A helical minibinder for a Pseudomonas DUF3077 protein

Our target is a DUF3077 domain-containing protein from Pseudomonas, or possibly one domain of it. Here is its sequence: MKRATTKKTDFDALNGLKDTPLFSVNSGAPIPEVIENVSCMLDIARSLTRKAEGMPLEANCVYALEMIITQTKAAVDAVLAGLLEAEQAEPGKE

We start from this 72-residue minibinder: MNLTDEERRAFRRALDKAVDLMEALARYGERDGDPAAARLADMVRALFLGDPRNPESSREFRALFRRVLGED

Modelled complex:
């Protein structure tokens, strides 16, 4: 039995250069581990938010939070695309 | 989709963490008047949870999440 894996998903594309993304989620990564990483990264983002309590968010913190949010969204997209691809390719289905 | 119960629970945990993050950012923006925190909360909501004011921003993602989690 072949387990579904991630599908390549580009993100953080340069403005005005839509064919030149800076990062991508790799294809072939194991889905349960990727989702656990997403959970961990979102926890890290929440921890960073709480540590800024009482002060305006610093610009570097805003950038870090935005990076985490966009990266985790791309990872989930890669997982969902991989699951959809595996569903369509199931043996015996027509 | 053919998900194990373990994978389904992992997706639920990830969604719960996105809600937790959105809430922390929204409370920060409200309590401290920080427009960057408010913008980030809106971003999490739009990307992971769905924004009723912009349904196309999360429509496919939410539909897939509902299939994965068994929600309607």

The site is mostly helical. It offers nonpolar side chains such as I35, L42, V62, I69, V76, L80 and L83, charged ones such as D43, R46, E66, K73 and D77, and a loop running from E53 to L57. The binder meets it with three helices. Every structure and binding outcome here is a computational prediction, and nothing has been measured in an experiment. We build each design on the best so far, which we call the incumbent, and compare the two.

The first design combines L21S and L47E, and the predicted loss is large. In the incumbent, binder L21 rests against the target's A45 and R46, and L47 lies along target K73. With serine and glutamate in their places, the binder has no dependable placement. Stripping nonpolar surface from two helices is a plausible cause, though we can't divide the blame.

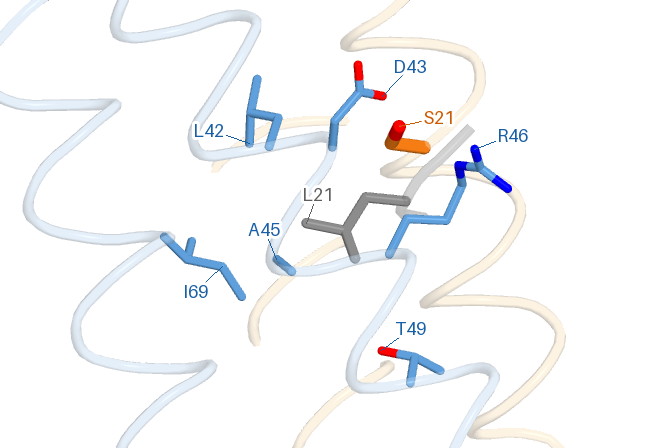
L21S overlaid on the earlier pose, with the old side chain gray, the new one orange, and target residues including A45 and R46 blue. Only one of the repeated predictions is pictured each time, with dashes for its possible hydrogen bonds; the discussion ignores those that don't recur across predictions.

M1L together with F61N makes no predicted difference. The new leucine keeps the contact with target L83 and also reaches E87. Asparagine gives up the ring's contacts with target V76 and L80, but binder F65 now meets L80, which may compensate.

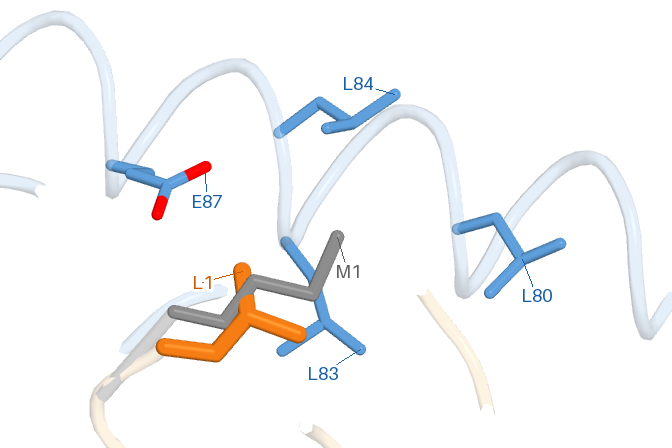
M1L beside target L83, L84 and E87.

With A14V, predicted binding holds level. The alanine's backbone makes a hydrogen bond to target S39. Valine instead leans on target V38 and S39, while binder K17 takes up a bond to that serine. There seems to be room for a larger side chain, but little reward.

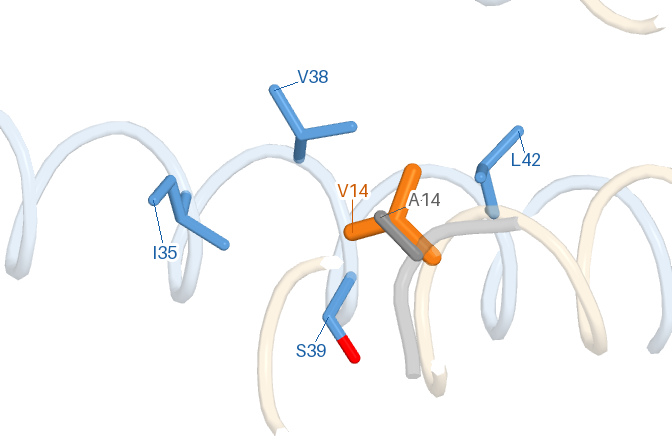
A14V near target V38 and S39.

Next come L21V and D34N, a pair expected to be neutral. Valine still covers target A45 and R46, suggesting that a smaller nonpolar residue can serve here. Asparagine loses the aspartate's hydrogen bond to the backbone of target L57, while binder A18 picks up target L42.

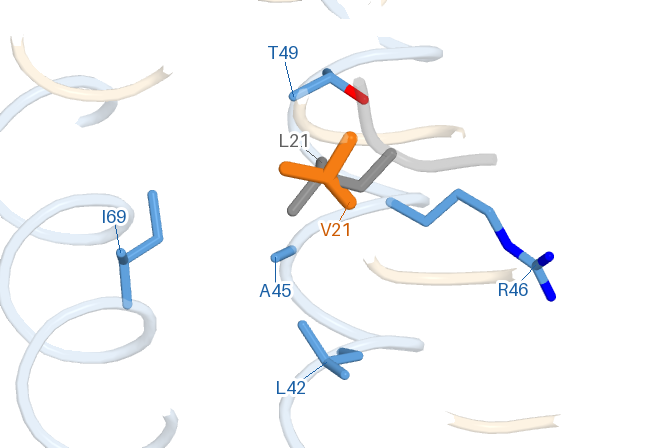
L21V facing target A45 and R46.

F65W is expected neither to help nor to hurt. The phenylalanine has no consistent partner on the target, whereas tryptophan reaches V76. But binder F61 loses its own contact with V76, so one ring may simply be standing in for another.

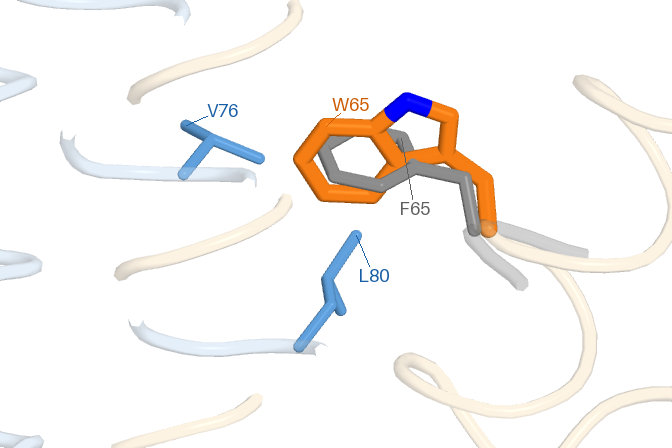
F65W with target V76 and L80.

D20S leaves the prediction where it is. Aspartate only grazes target R46, and so does serine. Opposite charges can be neighbours without forming a steady salt bridge, which may be why removing this one matters so little.

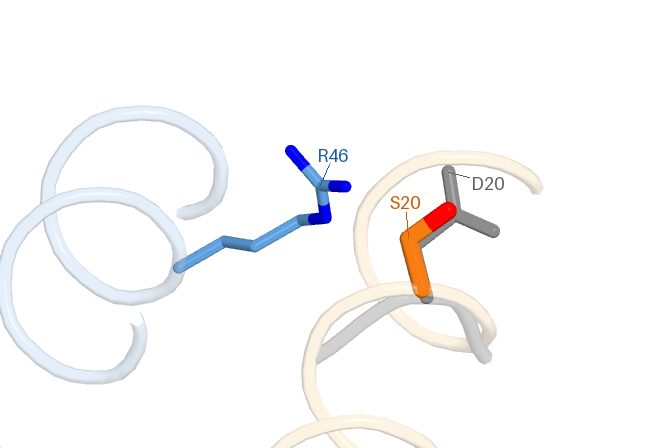
D20S next to target R46.

For L47T, the predicted result is a tie. Threonine stays against target K73, as leucine does, while binder F48 trades K73 for target L42 and V76. The full length of leucine appears dispensable here.

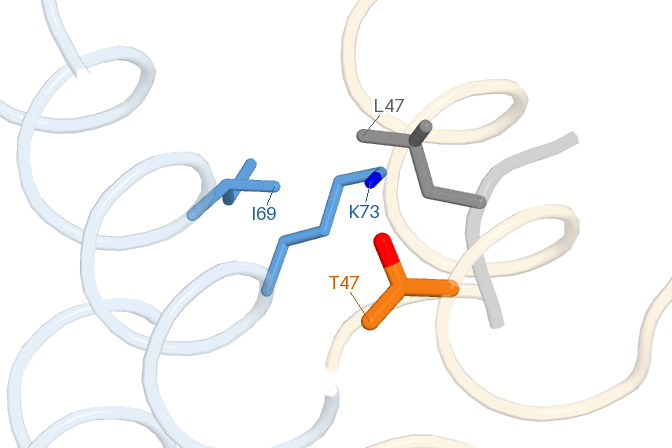
L47T near target I69 and K73.

T4W is expected to hurt. Threonine hardly reaches target R3, while tryptophan settles against target A4 and L83. Meanwhile the binder's M1 and L3 both lose L83, and its R67 loses a salt bridge to target E87. The bulky ring seems to displace more useful contacts than it supplies.

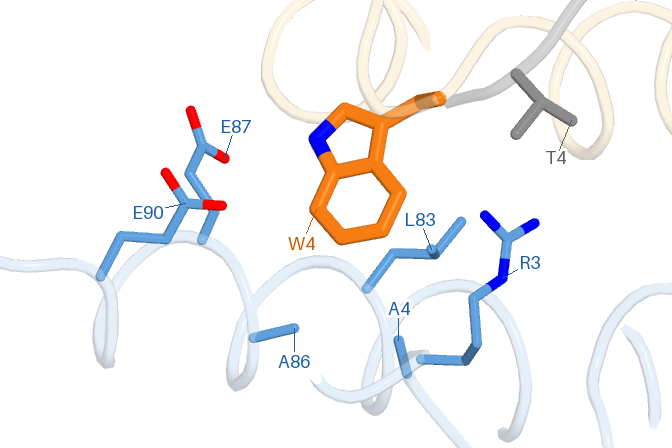
T4W among target R3, A4, L83 and E87.

Now take M43S, which produces no real shift in predicted binding. Methionine lies across target E66 and I69, and serine only brushes I69. Either that packing contributes little, or new contacts elsewhere, such as binder F48 on target V76, make up for it.

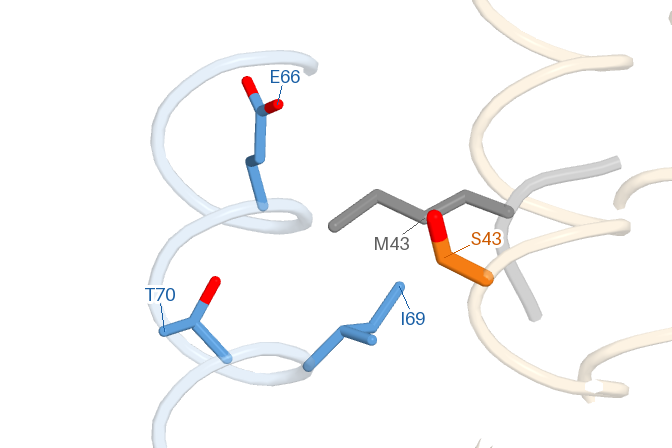
M43S beside target E66 and I69.

L40R brings a large predicted loss. The leucine nestles among target V62, L65, E66 and I69, and with arginine the binder can no longer be placed reliably. You might hope for a salt bridge to E66, but the surroundings are mostly nonpolar, and burying a long, charged side chain there probably costs too much.

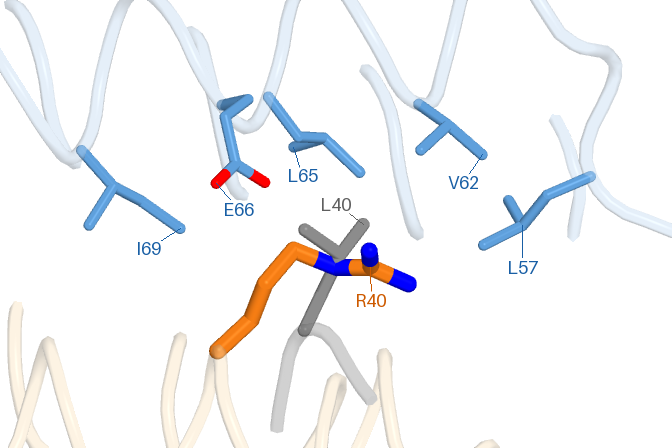
L40R with target V62, L65, E66 and I69.

Pairing M1F with F11Y comes out even in the prediction. Binder F11 spans target I35, V79, L80 and L83, and tyrosine keeps only I35, perhaps because its hydroxyl suits that oily patch poorly. The new phenylalanine at position 1 covers target L83 and L84, so the two changes could be offsetting each other.

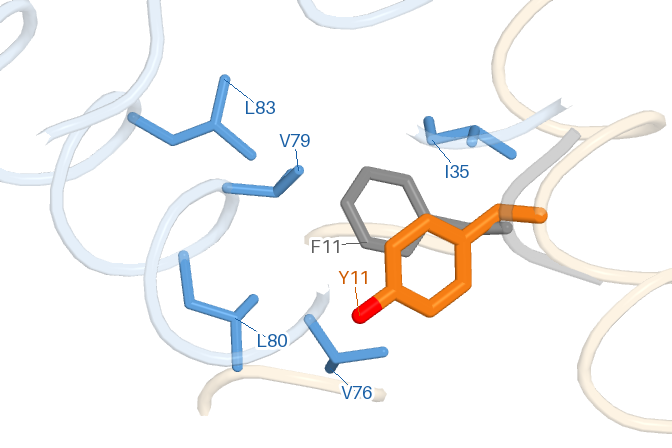
F11Y near target I35, V79, L80 and L83.

L3F is predicted to be neutral. Leucine and phenylalanine both sit on target L83, so either a branched or an aromatic hydrocarbon seems able to do this job.

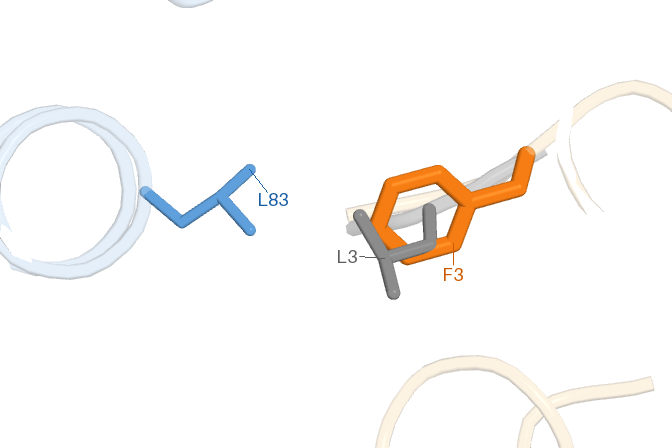
L3F beside target L83.

From Y28W we get neither a predicted gain nor a loss. Tyrosine hydrogen-bonds to the backbone of target A52 and M55. Tryptophan drops those bonds and rests on target T49, A52 and L57, while binder D20 forms a salt bridge with target R46. The tyrosine's bonds look replaceable.

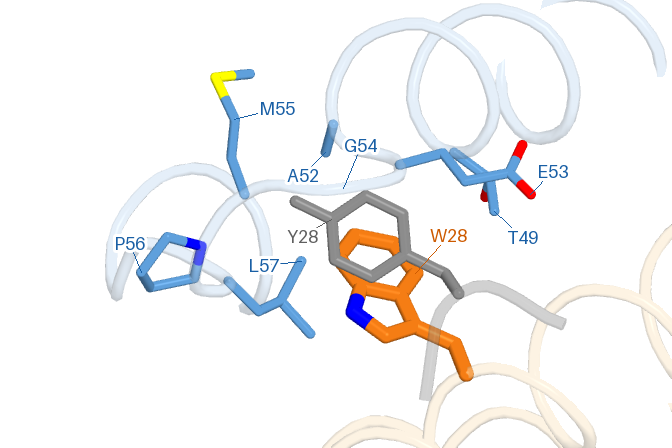
Y28W with target T49, A52, M55 and L57.

L3R is expected to hurt badly. The leucine lies on target L83, but with arginine there is no trustworthy pose to inspect. Since phenylalanine is tolerated, we can infer that this binder position needs nonpolar character more than a particular shape. Our incumbent is still the starting design.

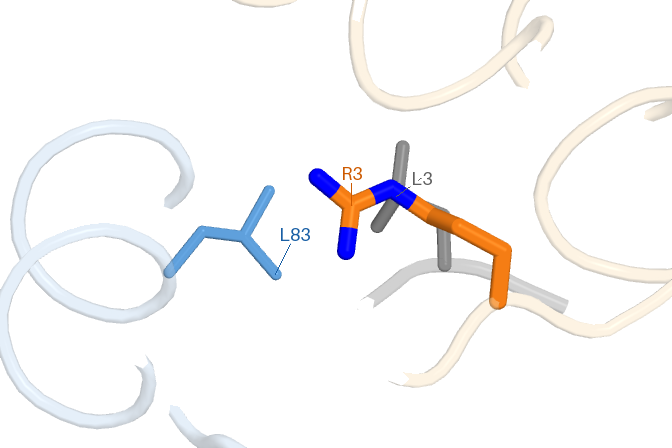
L3R beside target L83.

The next design combines L47V and F61R, for a predicted gain. Where leucine touches only target K73, valine meets T72, K73 and V76. Arginine gives up the ring's packing on target V76 and L80 and forms a salt bridge with D77, despite the positive K73 nearby. The valine's fit, the new charge pair or both could be responsible, since neither change is tried alone. We carry both forward in the new incumbent.

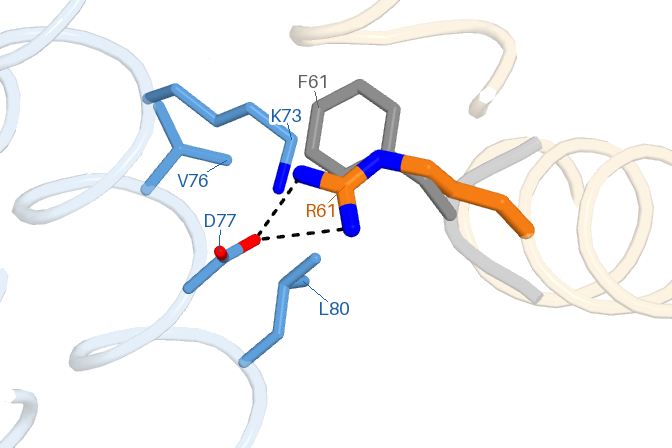
F61R among target K73, V76, D77 and L80.

On that background, Y28M is expected to help. Tyrosine here hydrogen-bonds to the backbone of target T49, A52 and E53. Methionine makes none of those bonds but stays against target A52 and L57, and binder K17 gains a hydrogen bond to target S39. The contacts don't clearly explain the gain, though a flexible chain may fit beside this loop more easily than either ring. M28 joins the incumbent.

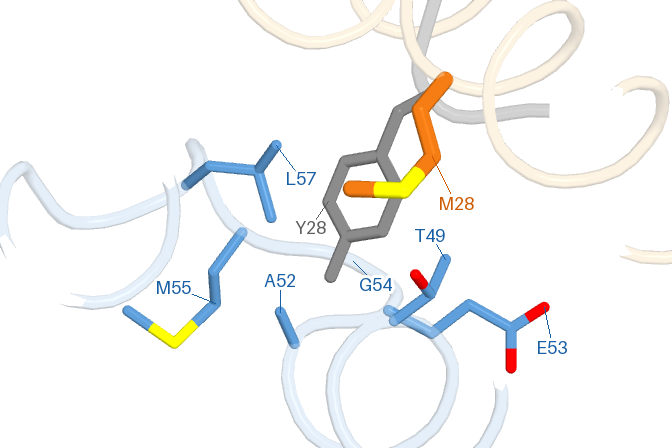
Y28M near target T49, A52, E53 and L57.

F65V gives a predicted gain. In the current incumbent, binder F65 presses on target V76 and L80, and valine barely reaches L80. Other binder residues make new contacts, F11 with target L80, F48 with V76 and V68 with L83, although F11 loses target V79. Tryptophan is neutral in the starting background, so perhaps less bulk here lets the neighbours settle better. We keep V65.

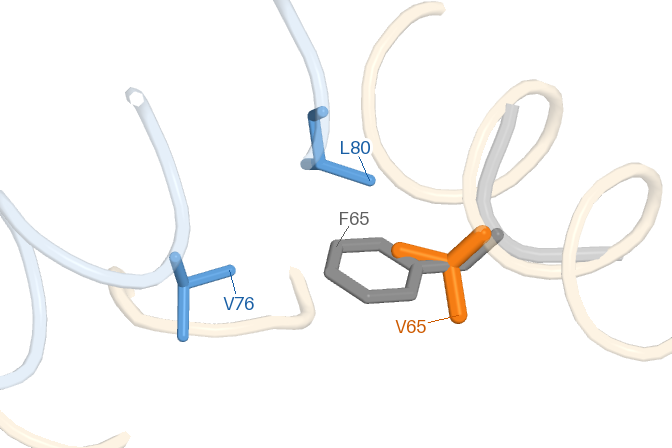
F65V with target V76 and L80.

E7L and R61K together leave predicted binding much the same. Leucine exchanges the glutamate's salt bridge to target R3 for broader nonpolar contact, across target I31, P32 and I35. Lysine preserves the bridge to target D77 and touches L80, suggesting that either positive residue can serve. The incumbent stays.

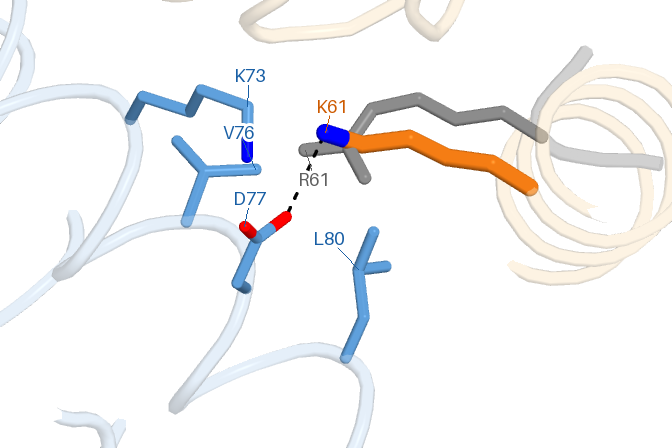
R61K near target K73, D77 and L80.

With R27M and M28E, the prediction is again a draw. Methionine at 27 removes a positive charge from beside target R46 but finds no steady partner. Glutamate at 28 only skims target A52 and the adjoining loop. Relieved repulsion may balance lost packing, or neither may matter much.

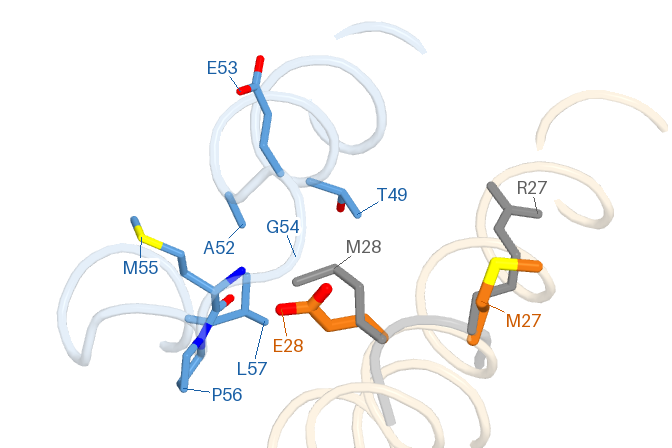
M28E and R27M by target A52 and the loop from E53 to L57.

The best design overall therefore carries Y28M, L47V, F61R and F65V, a large predicted gain over the start, with a confidently modelled interface. Here is its sequence: MNLTDEERRAFRRALDKAVDLMEALARMGERDGDPAAARLADMVRAVFLGDPRNPESSRERRALVRRVLGED

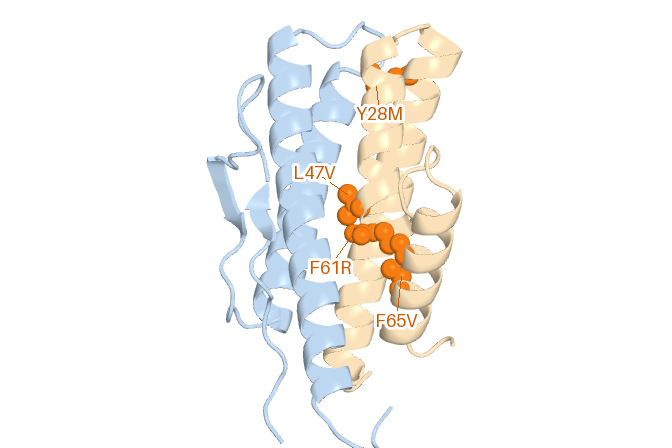
The final complex, with the target pale blue, the binder pale orange, and side chains that differ from the start as orange spheres.

So what does this target want? The predictions favor nonpolar anchors, most clearly leucine at binder position 40 against target V62, L65 and I69, and leucine or phenylalanine at 3 against target L83. Binder F11 and a leucine or valine at 21 extend that surface. Around it, the best design pairs binder K17, R39 and R67 with target D43, E66 and E87, though none of those binder residues is varied.

They also favor valine at binder position 47 together with a positive residue at 61 that reaches target D77, methionine over an aromatic ring at 28, and a small valine at 65. Positions 14, 20 and 43 appear forgiving. What they count against is arginine at 3 or 40, tryptophan at 4, and the polar combination of serine at 21 with glutamate at 47.